Designing a nanobody against YwzG

The target is YwzG, a putative DNA-binding protein from bacteria.

Target sequence: MRITKDLVAASATPLVLGILAEGQSYGYAILRQVDELSGGQLEWTEGLLYPLLHRLERLGHVDSAWETPDGGRRRKYYRITEQGRAELAAQRQQWAAVVETLRGVWSATQFVRPMPALLWEVGG

The binder is a nanobody of 116 residues, whose three binding loops are called CDR1, CDR2 and CDR3.

Starting nanobody sequence: QVQLQESGGGLVQAGGSLRLSCVASGRTDGLDMMVWFRQAPGKERKFVAAIEYGSTDYAESVKGRFTISRDNAKNTVHLQMNSLKPEDTAVYYCHSVDLEEFEEYWGKGTQVTVSS

Predicted structure:
Amino acid sequence: MRITKDLVAASATPLVLGILAEGQSYGYAILRQVDELSGGQLEWTEGLLYPLLHRLERLGHVDSAWETPDGGRRRKYYRITEQGRAELAAQRQQWAAVVETLRGVWSATQFVRPMPALLWEVGG
Amino acid sequence: QVQLQESGGGLVQAGGSLRLSCVASGRTDGLDMMVWFRQAPGKERKFVAAIEYGSTDYAESVKGRFTISRDNAKNTVHLQMNSLKPEDTAVYYCHSVDLEEFEEYWGKGTQVTVSS
């Protein structure tokens, strides 16, 4: 199943920040992890990720540094900042509220099944 | 609704120079960052250089040889490529994204071929 562009856009920031909250990373590694976590359903590209990372850096949610982890090739590593962690926390709260609201609506539709004429007893 | 068009590619001998241009048209208001990517035959597109608000970034393989610049009055981005090497042979793509709409824009590409 391919996830729609609107949902990809809405989830991009909390996904990147969530990945970086577990440790610093670099562009290709982030792309791989999104692909693995989503089972290929989120179609991210370097063309989307690079500008997003640059925007997050401009907003102060991440910062970056060139590092030479294997003694030869420099890579640009990104790290979440304290402001980024605050943004991630806010995003997690908002997404939790959306999910719980949708769950409530979707669970209610299960009562449209053909059933004997029996009313649900409701507390409250 | 945004169109990007590259020009300036061609055949050049190793050690030579080329200057690529990318002209943006349409609704360009949200295109703060402009990026060059390149793609050699059978390979994935790779980042080359980017510019946003005068700040620049480069792939390690092109630092010191390539210079990106922007003329906001003409909605044009340039890539000056000096000291070209055969491994620079690729189709060069101009790229931007509107992060508010999450829309990617790509040019058609311009071929750069560096002969030894």

The modelled site on the target is mostly helical, taking in residues between Lys5 and Ala12 and between Gly47 and Arg58, along with loop residues Glu43, Trp44, Thr45 and Arg73. Numbering runs sequentially along each chain and follows no antibody scheme.

Every structure and every effect on binding described here comes from computation, not experiment. Each design mutates the parent sequence, meaning the best so far, and is compared with it. The first parent is the starting nanobody, which has no reliable placement on the target.

Design 1. What is the consequence of Leu99Phe for target engagement? Prediction: Probably weaker engagement. The mutation puts a larger, aromatic side chain into CDR3. Neither version settles into a dependable position on the target, so there are no contacts to explain the decline. The starting nanobody remains the parent sequence.

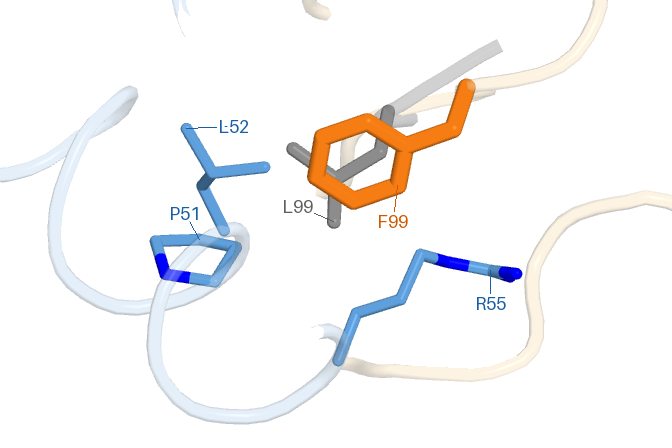
Leu99Phe near target Pro51, Leu52 and Arg55, with the old side chain in gray, the new one in orange and target residues in blue. In every panel, a dashed line is a polar contact in that particular model; a bond that most other predictions lack is treated as absent in the text.

Design 2. Does Asp29Glu + Leu99Phe + Phe102Trp + Glu104Asp reduce binding to the target? Prediction: No, it increases it. A defined complex now emerges. In CDR3, Trp102 lies against target Val8, Ala9, Ala12, Trp44 and Leu48 and hydrogen-bonds to the backbone of Glu43. Phe99 rests on target Pro51, Leu52 and Arg55, and Asp104 on Leu48, while Glu29 in CDR1 makes no lasting contact. Covering this largely nonpolar surface plausibly drives the gain, though no one mutation can be credited. All four pass into the new parent sequence.

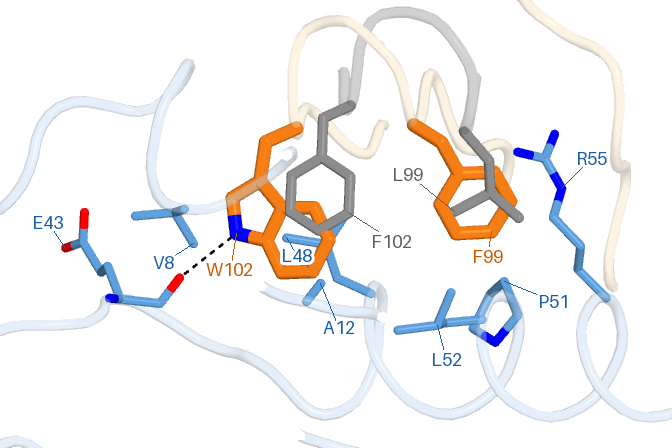
Phe102Trp and Leu99Phe with target Val8, Ala12, Glu43, Leu48, Pro51, Leu52 and Arg55.

Design 3. Will the target be bound less tightly after Val35Leu + Thr56Asn + Asp57Tyr + Phe99Tyr? Prediction: Yes, far less tightly. In the parent, Val35 in CDR1 grazes target Pro51, Thr56 and Asp57 in CDR2 meet His54, and Phe99 covers Pro51, Leu52 and Arg55. The mutant cannot be placed reliably. Larger side chains may crowd the interface, or a hydroxyl at position 99 may suit its nonpolar neighbours poorly, but the causes cannot be separated. The parent stays.

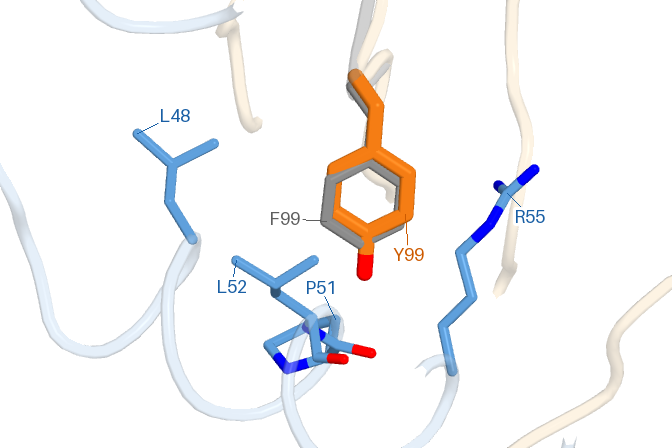
Phe99Tyr beside target Leu48, Pro51, Leu52 and Arg55.

Design 4. Does Trp102Tyr help, hurt or make no difference? Prediction: It hurts badly. Trp102 spans target Val8, Ala9, Ala12, Trp44 and Leu48 while hydrogen-bonding to the Glu43 backbone, and with tyrosine the complex is no longer well defined. A single ring probably covers less of this patch, and its hydroxyl may be badly placed to replace the NH of tryptophan's indole. Trp102 is kept.

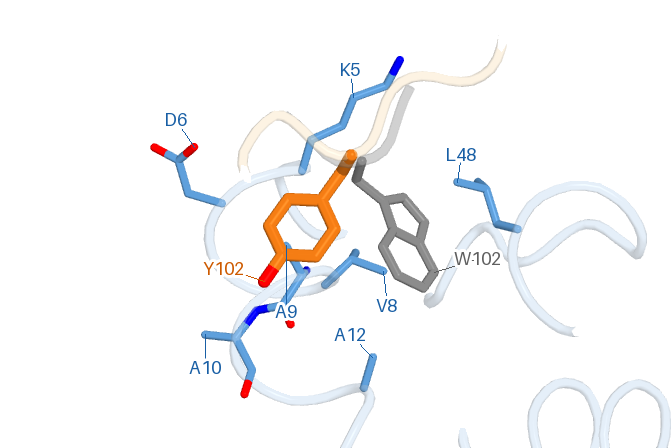
Trp102Tyr laid onto the parent's pose, near target Val8, Ala9, Ala12 and Leu48.

Design 5. What happens to affinity for the target when Asp57Ser is introduced into the binder? Prediction: Affinity rises. The binder's Asp57, in CDR2, leans on target His54 and forms a salt bridge with Lys76, but also sits near the target's negatively charged Glu57. Serine only brushes His54, giving up both the salt bridge and the repulsion. Removing the charge apparently gains more than it costs. This design becomes the parent sequence.

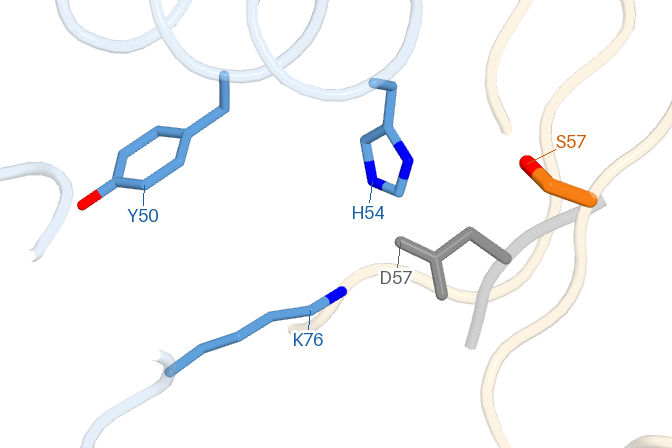
Asp57Ser with target Tyr50, His54 and Lys76.

Design 6. How does Ser57Pro + His95Lys + Glu100Leu + Trp102Pro affect target engagement? Prediction: Probably much weaker engagement. No credible complex remains. In the parent, His95 in CDR3 hydrogen-bonds to the backbone of target Gly47, Ser57 lightly touches His54, and Glu100 skims Ala9 and Arg55. Losing Trp102, which by now also reaches target Leu52, could be enough to explain the result, and two prolines may distort the loops as well. None of the four is retained.

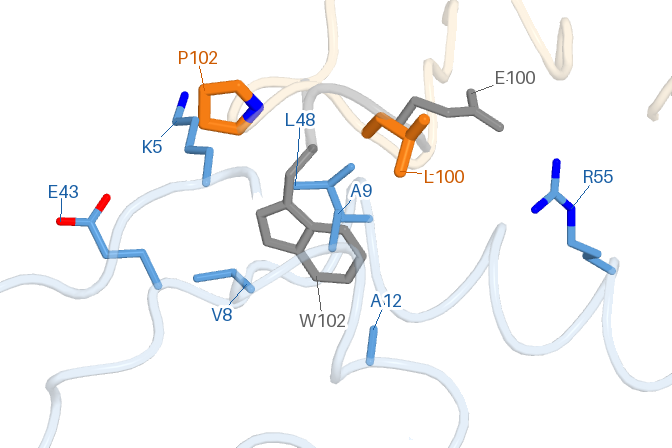
Trp102Pro and Glu100Leu laid onto the parent's pose, near target Val8, Ala9, Ala12, Glu43, Leu48 and Arg55.

Design 7. Does Glu52Lys + Ser57Gly + Phe99Tyr + Glu100Met reduce binding to the target? Prediction: Yes, it reduces it sharply. Glu52 in CDR2 forms salt bridges with target Arg55 and Arg58, so lysine would set a positive charge against two others. That is a likely reason the model finds no convincing placement. However, Phe99Tyr again alters the ring on target Pro51 and Leu52, and the light contacts at binder positions 57 and 100 change too. The parent is unchanged.

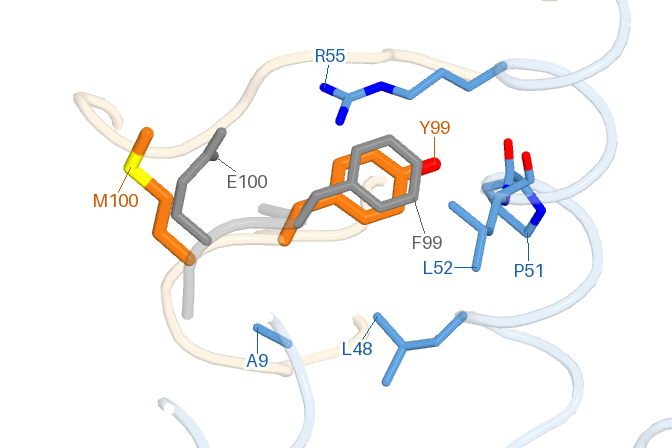
Phe99Tyr and Glu100Met laid onto the parent's pose, near target Ala9, Leu48, Pro51, Leu52 and Arg55.

Design 8. Will the target be bound less tightly after Met33Trp? Prediction: Yes, much less tightly. Met33 in CDR1 fits against target Pro51 and His54, whereas the tryptophan version has no dependable binding position. Methionine is slender and flexible, and a rigid double ring is probably too bulky for the same space. Met33 stays.

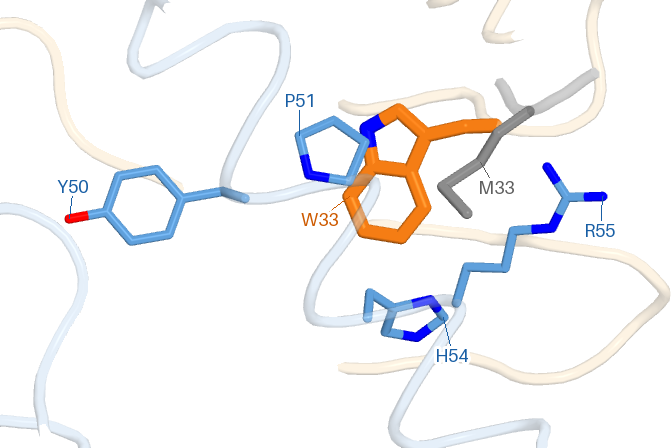
Met33Trp next to target Tyr50, Pro51, His54 and Arg55.

Design 9. Is Tyr53Gly + Phe99Leu + Trp102Phe + Asp104Glu helpful, harmful or neutral? Prediction: Very harmful. Tyr53 in CDR2 has no persistent target contact. The other three mutations restore the starting CDR3, replacing the side chains that cover the target from Val8 to Ala12, at Gly47 and Leu48, and from Pro51 to Arg55. The placement becomes uncertain again, probably through lost packing, although the glycine may contribute. The parent is kept.

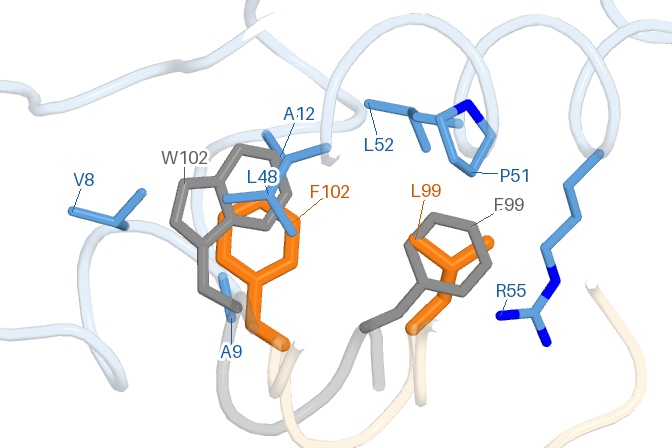
Trp102Phe and Phe99Leu with target Val8, Ala9, Ala12, Leu48, Pro51, Leu52 and Arg55.

Design 10. What happens to affinity when Glu101Tyr is introduced? Prediction: Affinity falls. Glu101 in CDR3 lies close to the like charge of target Asp6. Tyrosine removes that repulsion but makes only glancing contact with Lys5 and Asp6. The contacts do not explain the loss, which shows that relieving a charge conflict need not improve a design. Glu101 remains.

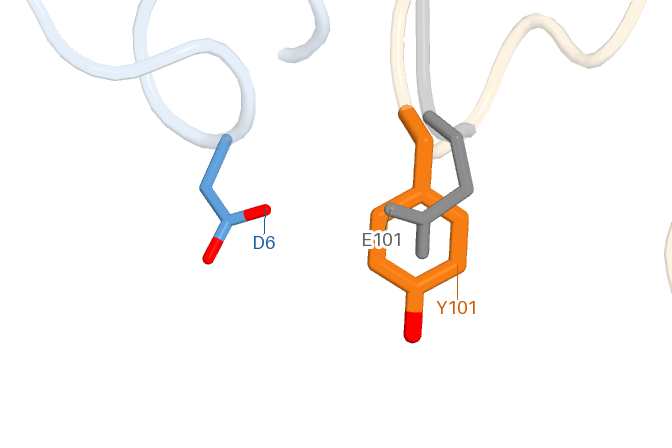
Glu101Tyr beside target Asp6.

Design 11. What does Asp104Tyr do to target engagement? Prediction: Probably much weaker engagement. Asp104 in CDR3 tucks against target Gly47 and Leu48, and with tyrosine the nanobody has no clear resting place. Glycine lets a partner come very near the target's backbone, so there may be room here only for a short side chain. The mutation is dropped.

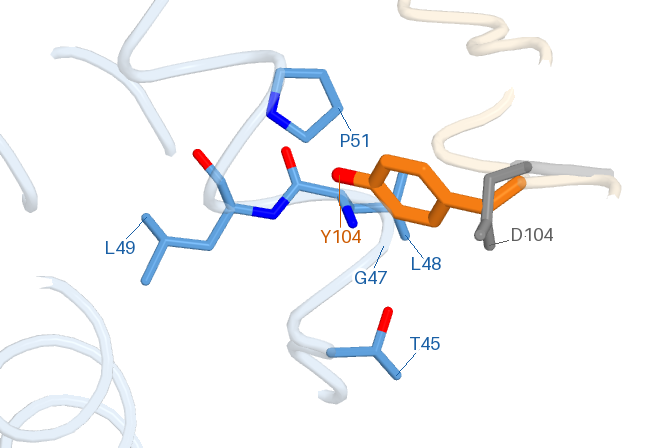
Asp104Tyr laid onto the parent's pose, near target Thr45, Gly47, Leu48 and Pro51.

Design 12. Does Asp32Glu reduce binding to the target? Prediction: Yes, it reduces it. Either acid at this CDR1 position forms a salt bridge with target Arg55, so the contacts alone do not account for the difference. Glutamate's extra methylene may give poorer geometry or cost more flexibility on binding. The parent keeps Asp32.

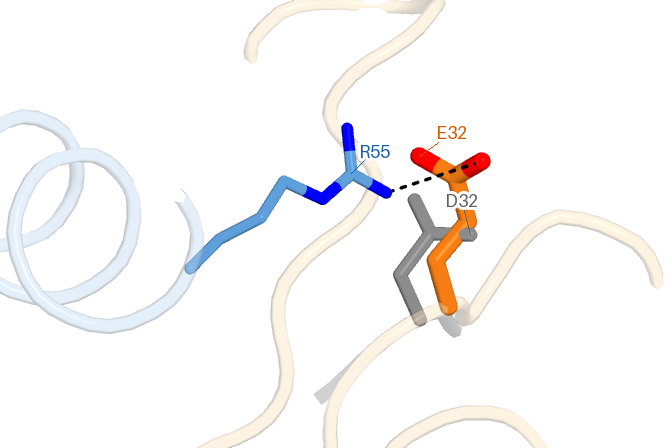
Asp32Glu with target Arg55.

Design 13. Will the target be bound less tightly after Trp102Phe? Prediction: Yes, far less tightly. This mutation alone leaves the complex unresolved. Phenylalanine offers less surface to the patch formed by target Val8, Ala9, Ala12, Trp44, Leu48 and Leu52, and its ring cannot donate a hydrogen bond to the Glu43 backbone. Taken with design 4, this suggests that being aromatic is not enough and that the indole's size and shape matter. Trp102 stays.

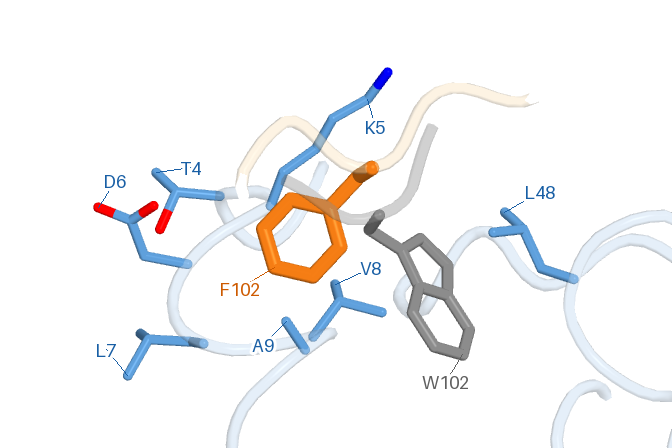
Trp102Phe laid onto the parent's pose, near target Lys5, Val8, Ala9 and Leu48.

Design 14. Does Glu103Lys help, hurt or leave binding alone? Prediction: It hurts greatly. Glu103 in CDR3 lies along target Lys5 and forms a salt bridge with it. After the charge reversal, no trustworthy placement is found, presumably because an attraction is lost and two lysines would face each other. The parent is retained.

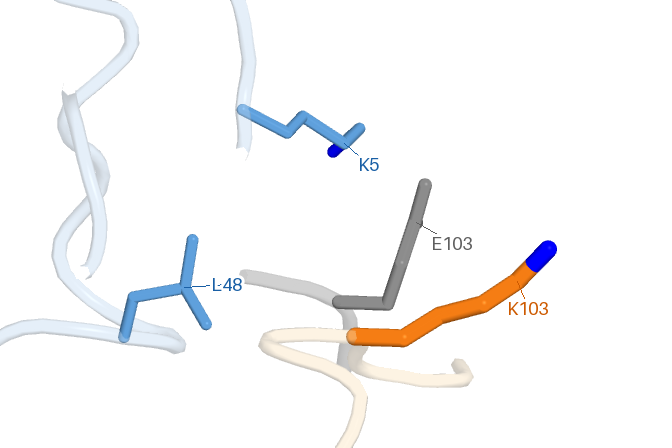
Glu103Lys near target Lys5 and Leu48.

Design 15. What happens to affinity when Glu103Gly is introduced? Prediction: Affinity falls steeply. Glycine adds no positive charge, yet the complex again loses definition. Repulsion is therefore not needed for a large loss here, and the salt bridge and packing with target Lys5 seem valuable in themselves. Glycine may also loosen the loop next to Trp102. Glu103 is kept.

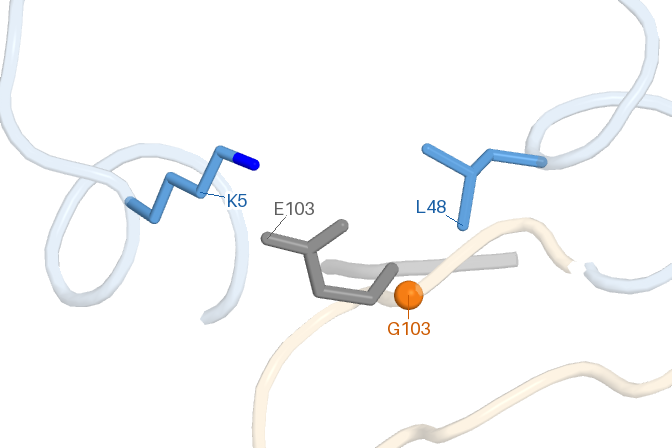
Glu103Gly laid onto the parent's pose, near target Lys5 and Leu48.

Design 16. What is the consequence of Tyr53Asp for target engagement? Prediction: Probably stronger engagement. Tyr53 in CDR2 makes no consistent contact, while aspartate just reaches target Arg58. No salt bridge appears, but an added negative charge near this arginine may provide a longer-range attraction. This design becomes the parent sequence.

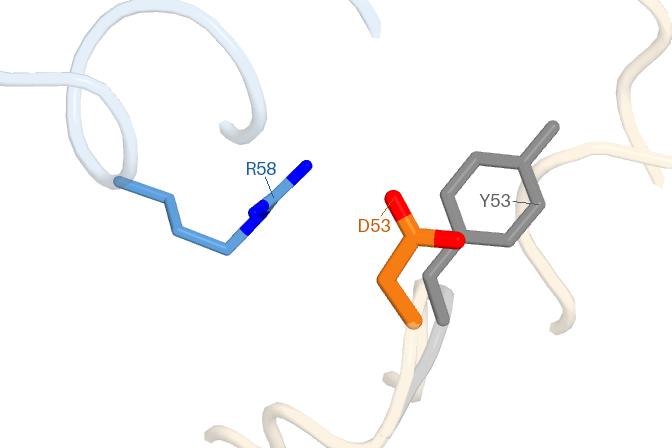
Tyr53Asp beside target Arg58.

Design 17. Does Ser55Asp + Phe99Leu + Trp102Phe + Asp104Glu reduce binding to the target? Prediction: Yes, it reduces it greatly. Ser55 in CDR2 grazes target Arg58, so an acid there might seem suitable. But the return to the starting CDR3 changes the packing around target Leu48, Pro51 and Leu52, and the nanobody can no longer be positioned with confidence. Trp102Phe alone causes a similar loss in design 13, so the effect of Ser55Asp is unknown. The parent stands.

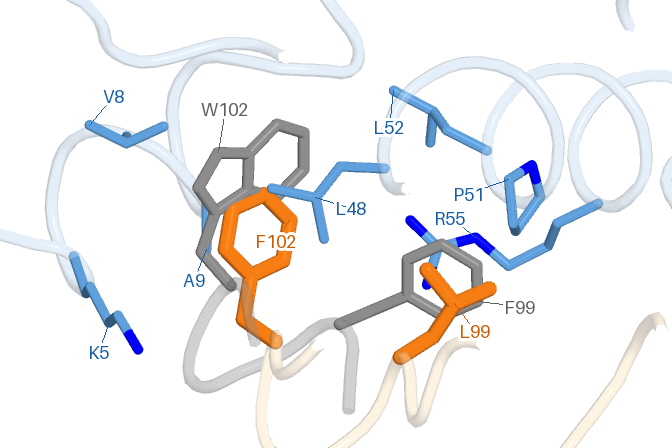
Trp102Phe and Phe99Leu with target Val8, Ala9, Leu48, Pro51, Leu52 and Arg55.

Design 18. Will the target be bound less tightly after Glu52Asp? Prediction: Yes, less tightly. The shorter acid in CDR2 keeps the salt bridges to target Arg55 and Arg58, so no missing contact explains the decline. Glutamate may simply reach both arginines with less strain. Glu52 is retained.

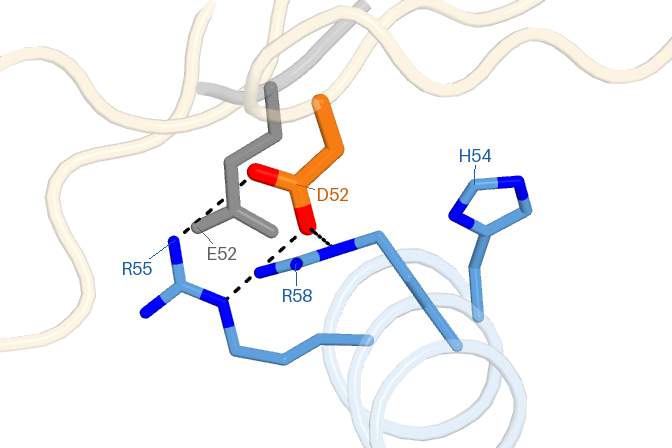
Glu52Asp with target His54, Arg55 and Arg58.

The best overall is design 16, which differs from the start by Asp29Glu + Tyr53Asp + Asp57Ser + Leu99Phe + Phe102Trp + Glu104Asp. It is predicted to bind far better than the starting nanobody, with moderate confidence in the modelled interface.

Final nanobody sequence: QVQLQESGGGLVQAGGSLRLSCVASGRTEGLDMMVWFRQAPGKERKFVAAIEDGSTSYAESVKGRFTISRDNAKNTVHLQMNSLKPEDTAVYYCHSVDFEEWEDYWGKGTQVTVSS

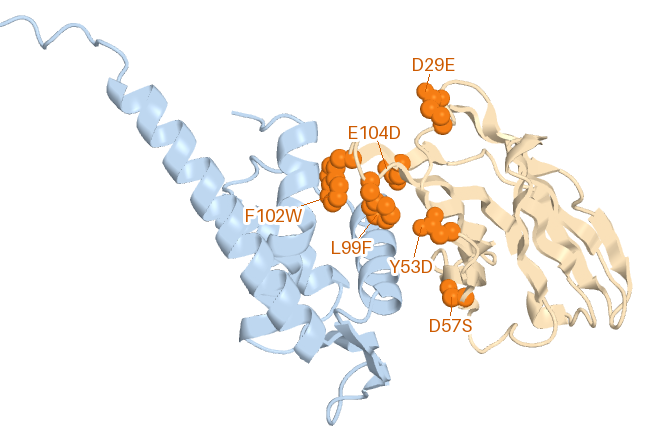
The whole final complex, with the target in pale blue, the binder in pale orange and side chains that differ from the start as orange spheres.

What does this target want from a binder? The predictions favor a largely nonpolar core supplied by CDR3. Trp102 fills the patch around target Val8, Ala9, Ala12, Trp44, Leu48 and Leu52 and hydrogen-bonds to the Glu43 backbone, and neither tyrosine nor phenylalanine substitutes for it. Phe99, Val97 and the flexible Met33 of CDR1 gather around target Pro51, although Phe99 brings no benefit when added alone to the starting nanobody. His95 and the short Asp104 sit close against target Gly47.

Around that core, the predictions favor acids facing the target's basic residues: Glu103 for Lys5, Asp32 for Arg55, Glu52 for both Arg55 and Arg58, and Asp53 near Arg58. Length matters as well as charge, with aspartate preferred at binder position 32 and glutamate at 52. At binder position 57, near the target's Glu57, a small neutral serine is favored over aspartate, and in the final model it hydrogen-bonds to target His54.

The predictions argue against shrinking Trp102, putting bulky rings at binder positions 33 or 104, and removing or reversing the charge of Glu103. They also favor keeping Glu101 over tyrosine, despite its closeness to target Asp6.